Designing a minibinder against a VapC family toxin

The target is a bacterial VapC family toxin, part of a type II toxin-antitoxin system.

Target sequence: MKEYLLDTHTFLWSVSEPSKLSEKASEIIRDVSNVLYLSSASVWEIVIKHSLNRLEKTRHIEDIREFINDCIVQLQVTPLAITVADVLELSKLPYIHKDPFDRILVAQARVHDLTIITKDSSISRYKVRMVW

Starting binder, 82 residues: TVEELLLELSALLNTIADKLEELEKNTDDPRIKKIISDIIKIVFYALSIVRKALHEVFRERRRRRRGRRGRRRRGRRRRRRR

Backbone model:
Amino acid sequence: MKEYLLDTHTFLWSVSEPSKLSEKASEIIRDVSNVLYLSSASVWEIVIKHSLNRLEKTRHIEDIREFINDCIVQLQVTPLAITVADVLELSKLPYIHKDPFDRILVAQARVHDLTIITKDSSISRYKVRMVW
Amino acid sequence: TVEELLLELSALLNTIADKLEELEKNTDDPRIKKIISDIIKIVFYALSIVRKALHEVFRERRRRRRGRRGRRRRGRRRRRRR
Repeated sequence: MKEYLLDTHTFLWSVSEPSKLSEKASEIIRDVSNVLYLSSASVWEIVIKHSLNRLEKTRHIEDIREFINDCIVQLQVTPLAITVADVLELSKLPYIHKDPFDRILVAQARVHDLTIITKDSSISRYKVRMVW
Repeated sequence: TVEELLLELSALLNTIADKLEELEKNTDDPRIKKIISDIIKIVFYALSIVRKALHEVFRERRRRRRGRRGRRRRGRRRRRRR
């Protein structure tokens, strides 16, 4: 049994467009012995993008809460709340890039000893395990 | 055991997913690719249900180790009342 943290795009692709996953990411997500986490930060990012009408085709989704909850159930991910300890870990991260959602995912992965499933190669510049 | 059967089921579902991904890669028509992608989503959902079931089996195994003797005593009590 291994534990993985999905980044925001990986979570959405797993639910709606699994063919966009790499072979390795797909294999990990399909392995029923693995535990898959979804951070509250990723949920927050989705809610913000929806509120800003960033996805034109999705602006007709009337209930983003129901959509996100359905995705969580469909993929059977374990929600991972953001703790003070998670946030304090940010103080140990270099400022490699400014995306606050990516930075908190890295912090949580370090605190909880998780491997991040992400296509974003900029994550590899942190001292954190990642896979794609 | 139930655990072994669930793991076997997951292996079969993963074989189906592998073939669907191969088919999707070898199909040029975007409409057919969409249909295959929709089927792959269904297989992912089935695998997630198997994951949930496997977790429940582990939870039940823990409970059984702690509580087996209570059921045996209850059975004897009914027989004595007759």

The site on the target runs from Ser14 to Leu36 and takes in a second segment, Gln74 to Gln76. Two binder helices cover it. At the start, the first directs Asn14, Asp18 and Glu21 toward target Arg30, while the second lays Phe44 against target Pro18, Leu21, Ile29 and Arg30 and extends Arg51 to the backbone around the loop bearing target Val32. All structures here, and the effects of all edits, are computed predictions rather than measurements.

Problem. How does the starting design respond to K41I, K52P and L54Y?

Solution. The predicted effect is neutral, and the starting design stays. In the second helix, Ile41 and Pro52 keep the contacts of the lysines they replace, with target Ser16 and Pro18 and with Gln76 respectively. Tyr54 adds target Ser33 to leucine's contact with Val32, and binder His55 gains a hydrogen bond to the Val32 backbone, with no net benefit.

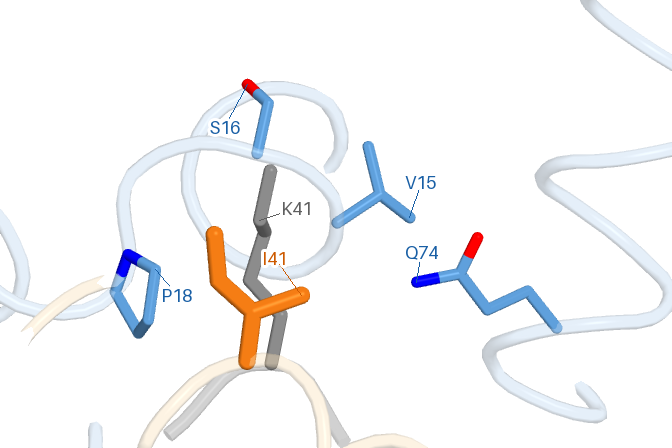
K41I near target Ser16 and Pro18, with the old side chain gray, the new one orange and target residues blue. Each close-up shows one of several predicted models, with close polar atoms joined by dashes; some don't hold up in repeat predictions, and the text doesn't count them.

Problem. What does S10V do on its own?

Solution. It is predicted to weaken binding and is dropped. Ser10, in the first helix, rests against target Val32, whereas the mutant cannot be placed reliably. Valine's branched side chain may fit this spot poorly, despite its hydrophobic neighbor.

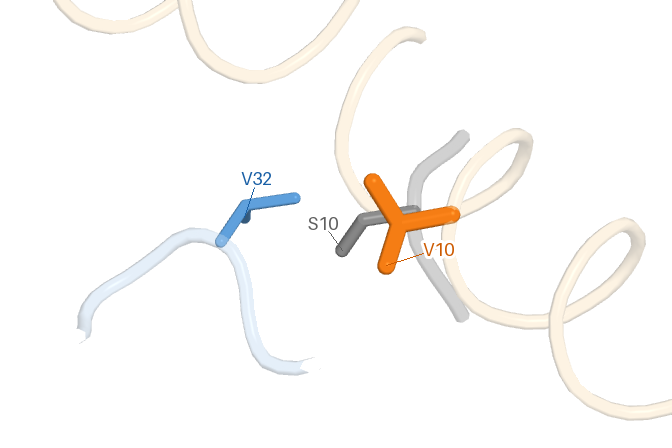
S10V beside target Val32.

Problem. How does a mutant with D18Q, L47H and L54M fare?

Solution. It is inferior by the score to the starting design, and its placement is uncertain. Glutamine lacks the charge behind Asp18's salt bridge to target Arg30. In the second helix, histidine brings polarity where Leu47 meets target Arg30 and Val32, and methionine replaces another leucine on Val32. Any of these could be responsible.

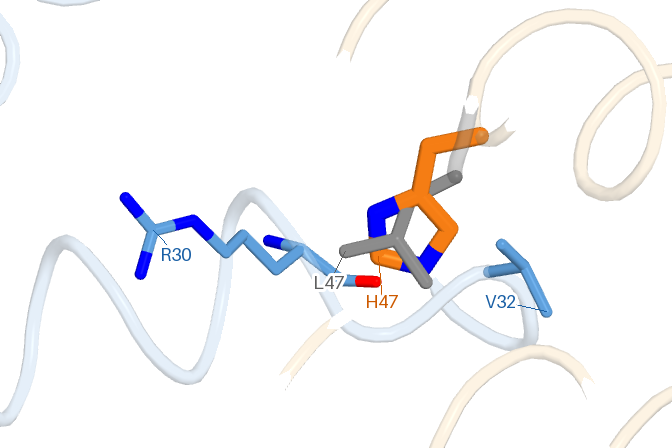
L47H beside target Arg30 and Val32.

Problem. What follows from D18W, R51H and K52L?

Solution. The predicted effect is negative, with no dependable bound arrangement, so the starting design stands. The edits remove Asp18's salt bridge, change the residue against target Gln76, and replace Arg51, which hydrogen-bonds to the backbone of target Ile29, Asp31 and Asn34. Histidine may be too short to do the same.

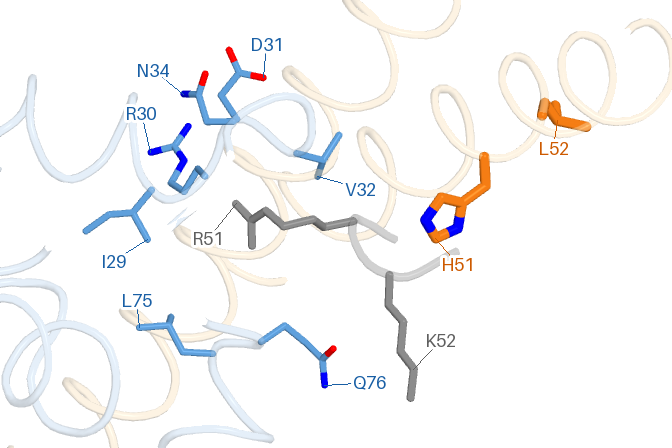
R51H and K52L laid onto the earlier pose, near target Ile29, Asp31, Asn34 and Gln76.

Problem. What is the effect of E21F?

Solution. This edit is predicted to strengthen binding greatly, and the mutant becomes the best design so far. Glu21, in the first helix, forms a salt bridge with target Arg30. Phe21 instead lies against target Pro18 and Ser19, and binder Glu24 gains a hydrogen bond to Ser19. Aromatic rings pair well with proline, and covering it is probably worth more than a second salt bridge to an arginine that Asp18 already serves.

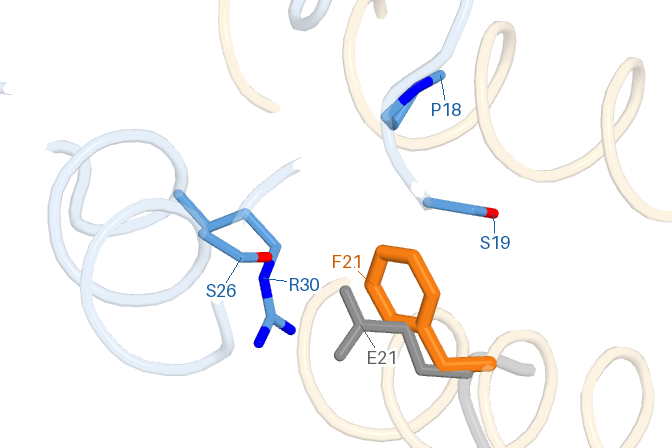
E21F with target Pro18, Ser19, Ser26 and Arg30.

Problem. With Phe21 carried forward, what do N14W and R51V do?

Solution. The mutant is far inferior by the score and is discarded. Asn14 makes hydrogen bonds to both the backbone and side chain of target Arg30, and Arg51 here bonds to the backbone of target Leu75 as well as its earlier partners. Bulky tryptophan and short, nonpolar valine are unlikely to reproduce these bonds, and no clear pose emerges.

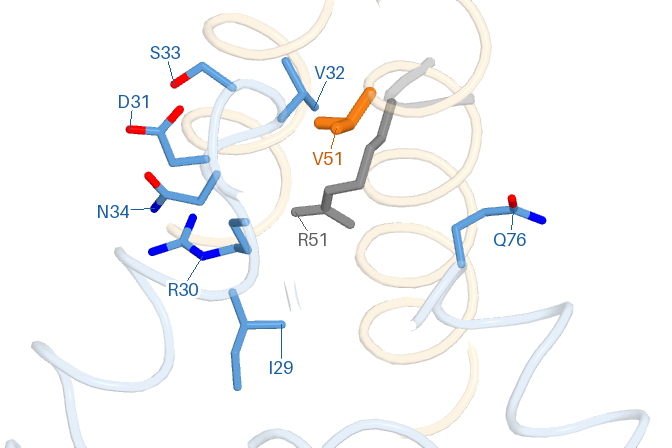
R51V overlaid on the earlier pose, beside target Ile29 through Asn34.

Problem. Does R82Q make a difference?

Solution. Predicted binding is essentially unchanged, and the edit is not kept. This position ends the binder's tail, where neither arginine nor glutamine makes lasting contact with the target.

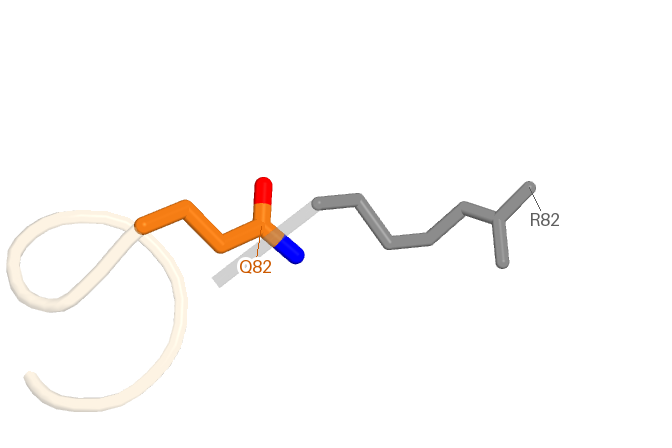
R82Q with the old binder laid onto the new pose and no target residue close enough to draw.

Problem. What happens with E24H, I40F and R51L?

Solution. The predicted effect is strongly negative, and the mutant, whose position is unresolved, is set aside. Glu24 bonds to target Ser19 and Ile40 touches target Pro18, so either replacement could matter. Leucine's side chain cannot supply Arg51's hydrogen bonds, which may also contribute.

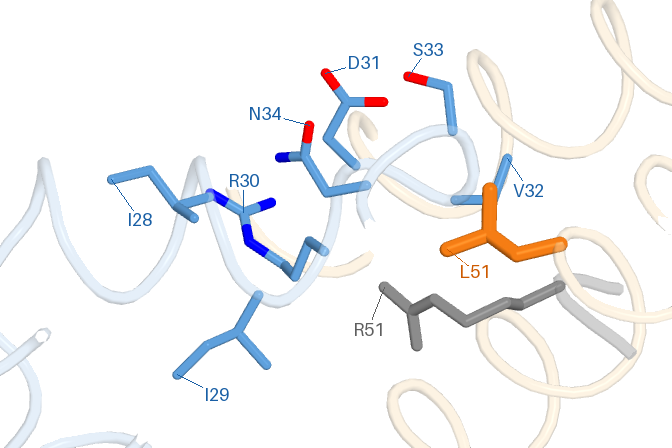
R51L superimposed on the earlier pose, near target Ile28 through Asn34.

Problem. How do P30K, K41I and Y45K compare with the best design so far?

Solution. The mutant is superior by the score, and all three edits, in the second helix, are carried forward. Position 30 has no stable target contact before or after. Ile41 touches target Ser16 and Pro18 as lysine does, and Lys45 takes over tyrosine's contact with target Gln74. Isoleucine may suit the nonpolar proline, but it also appears in the earlier neutral mutant, and the unchanged contacts do not explain the gain.

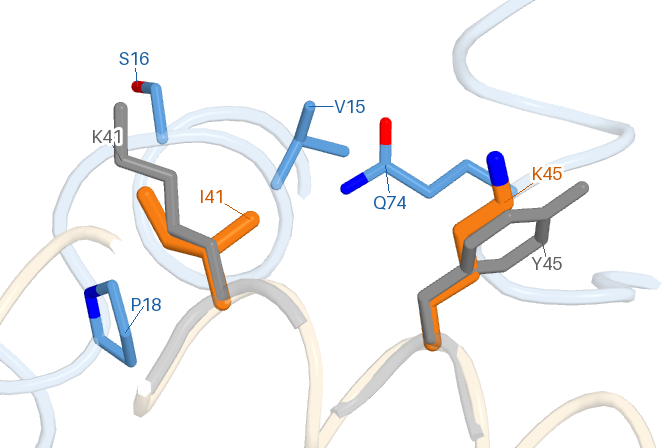
K41I and Y45K with target Val15, Ser16, Pro18 and Gln74.

Problem. What comes of adding N14Y, V50T and H55F?

Solution. Together they are predicted to weaken binding sharply, leave the pose in doubt, and are not kept. Tyrosine probably cannot match Asn14's hydrogen bonds to target Arg30. Threonine also adds a hydroxyl where Val50 meets target Val32, and phenylalanine replaces a histidine that only grazes target Val32 to Val35.

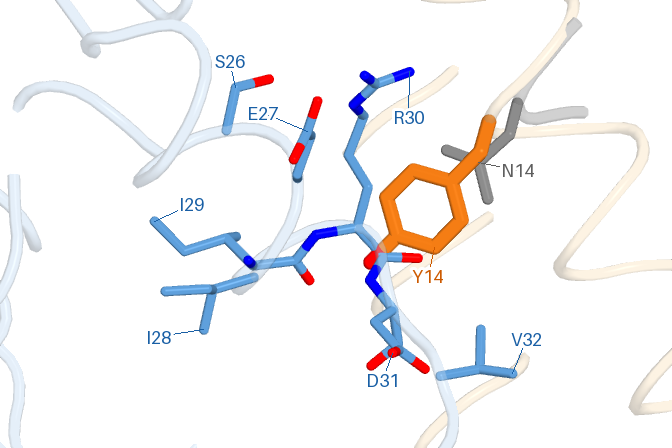
N14Y laid onto the earlier pose, alongside target Ser26 through Val32.

Problem. How does the pair N14R and L54F perform?

Solution. Its predicted effect is negative, so neither edit is retained. Arg14 keeps a bond from its own backbone to target Arg30 and leans against that residue, but loses asparagine's other hydrogen bonds and brings like charges together. Phe54 reaches target Ser33 as well as Val32, as Tyr54 does in the earlier neutral mutant, which makes position 14 the likelier cause. Binder Phe44 and Leu47 also lose touch with target Ile29 and Val32 respectively, though Arg51 gains a bond to target Leu75 and His55 meets target Met1.

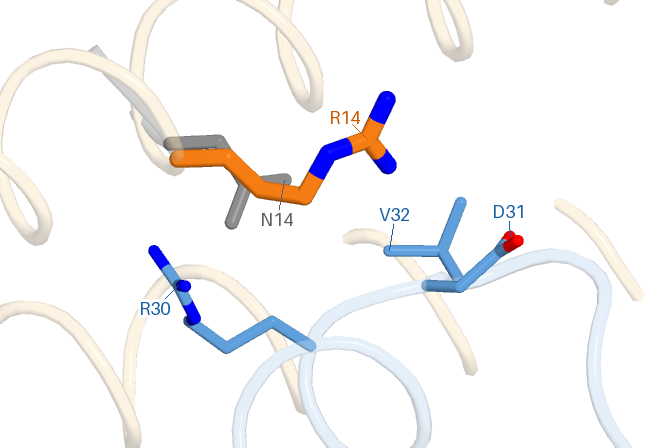
N14R next to target Arg30, Asp31 and Val32.

Problem. What do L12S and S48A do together?

Solution. They are predicted to strengthen binding, giving a new best design so far. Neither residue at position 12 holds a target contact. In the second helix, Ala48 gives up serine's hydrogen bonds to the backbone of target Gln74 and Leu75 but still nestles against Leu75 and Gln76. Meanwhile, binder Arg51 trades a bond to the backbone of target Asp31 for one to Leu75. Alanine may help by favoring the helix while preserving a close fit, though neither edit is tested alone.

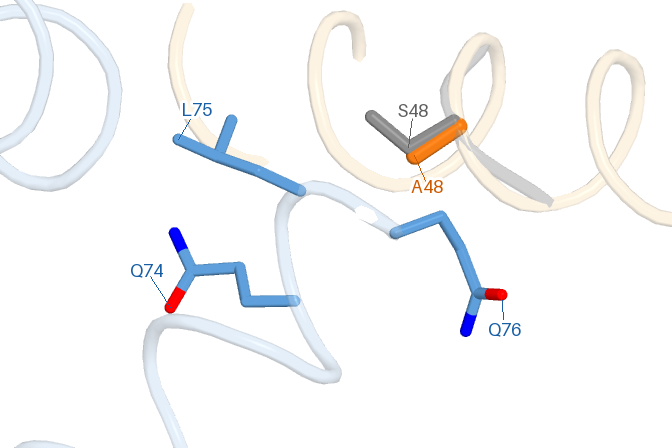
S48A against target Gln74, Leu75 and Gln76.

Problem. What is the result of S10G, A48G and R59D?

Solution. By the score this mutant is inferior, and it is dropped. Gly10 only brushes target Val32, and Gly48 target Gln74 to Gln76, where serine and alanine make firmer contact. Position 59 stays off the interface. Binder Phe44 loses target Ile29, while Asn14 and Phe21 gain packing against target Arg30 and Leu47 regains target Val32. The glycines probably leave gaps and loosen the helices.

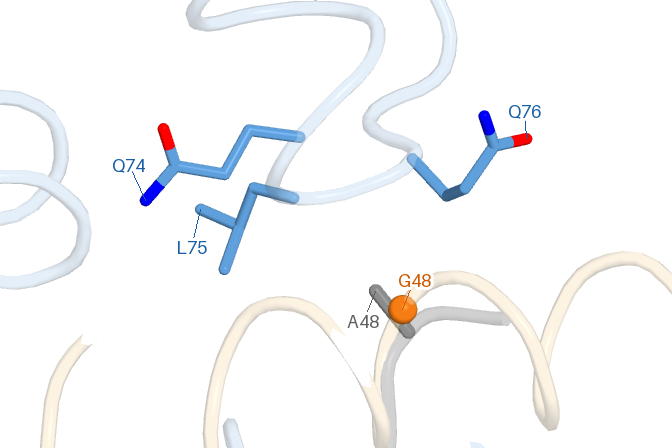
A48G facing target Gln74, Leu75 and Gln76.

Problem. What does R51V do alone?

Solution. It is predicted to weaken binding greatly and is rejected. In the best design so far, Arg51 bonds to the backbone of target Ile29 and Leu75 and lies along Val32 and Leu36. With valine, no reliable complex is modelled. This isolates the importance of Arg51, whose reach and hydrogen-bond donors appear to tie the two segments of the site to the binder.

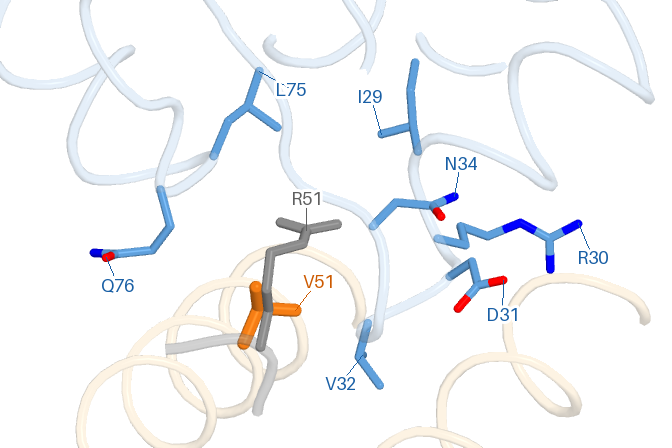
R51V overlaid on the earlier pose, near target Ile29, Val32 and Leu75.

Problem. How do E24Y and R51Q fare?

Solution. The mutant is far inferior by the score, cannot be positioned with confidence, and is not kept. Tyrosine replaces the glutamate bonded to target Ser19. Glutamine can donate hydrogen bonds but is shorter than arginine and uncharged, suggesting that polarity alone is insufficient at position 51, although E24Y may share the blame.

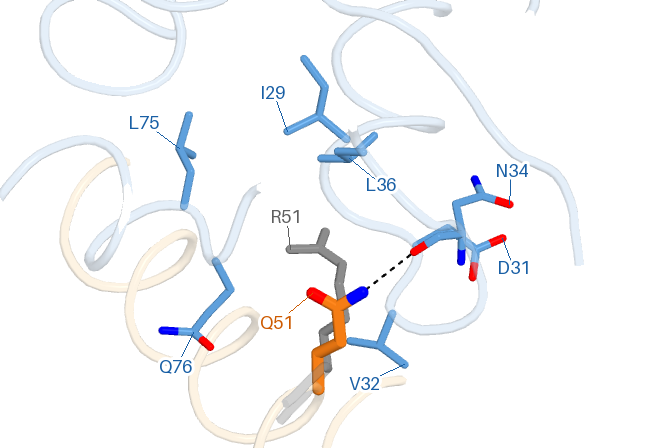
R51Q among target Ile29, Val32, Leu36 and Leu75.

Problem. What do D28S, R31V and K45R bring?

Solution. The predicted effect is neutral, and the best design so far stays. Binder positions 28, in the connecting loop, and 31, early in the second helix, have no persistent target contact in either form. Arg45 meets target Gln74 just as Lys45 does, so either long, positive side chain seems acceptable.

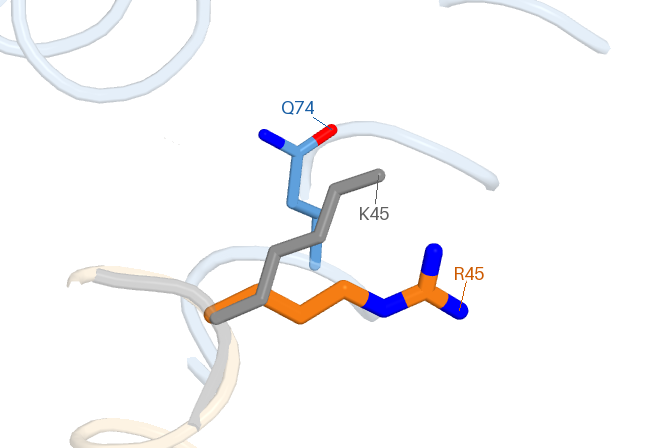
K45R beside target Gln74.

The best design overall carries L12S, E21F, P30K, K41I, Y45K and S48A. It is far superior to the start by the score, and its interface is predicted with confidence.

Final sequence: TVEELLLELSASLNTIADKLFELEKNTDDKRIKKIISDIIIIVFKALAIVRKALHEVFRERRRRRRGRRGRRRRGRRRRRRR

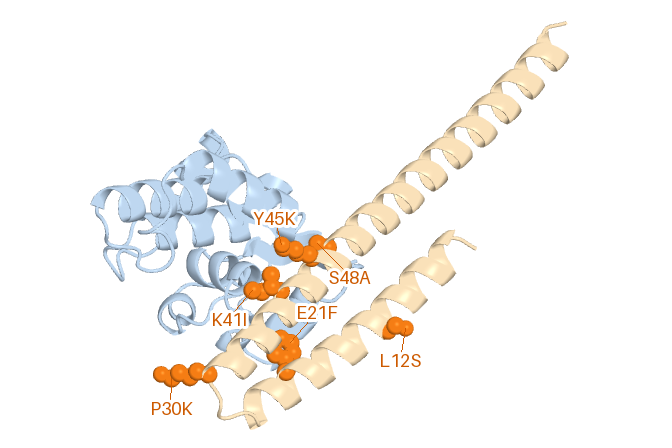
The whole final complex, with the target pale blue, the binder pale orange and side chains that differ from the start as orange spheres.

Against this target, the predictions favor arginine at binder position 51 to reach the backbone of target Ile29 and Leu75, and phenylalanine at 21 to cover target Pro18 and Ser19. Single edits support both, as well as serine over valine at 10. Combined edits suggest keeping Asn14 and Asp18 as polar partners for target Arg30, a small alanine at 48 against target Leu75 and Gln76, and lysine or arginine at 45 beside target Gln74. Nonpolar side chains fill out the modelled interface, with binder Ile40, Ile41 and Phe44 around target Pro18, Leu47 on target Arg30, and Val50 and Leu54 on target Val32. The predictions argue against shorter replacements for Arg51, large residues at 14, and glycines placed together at 10 and 48.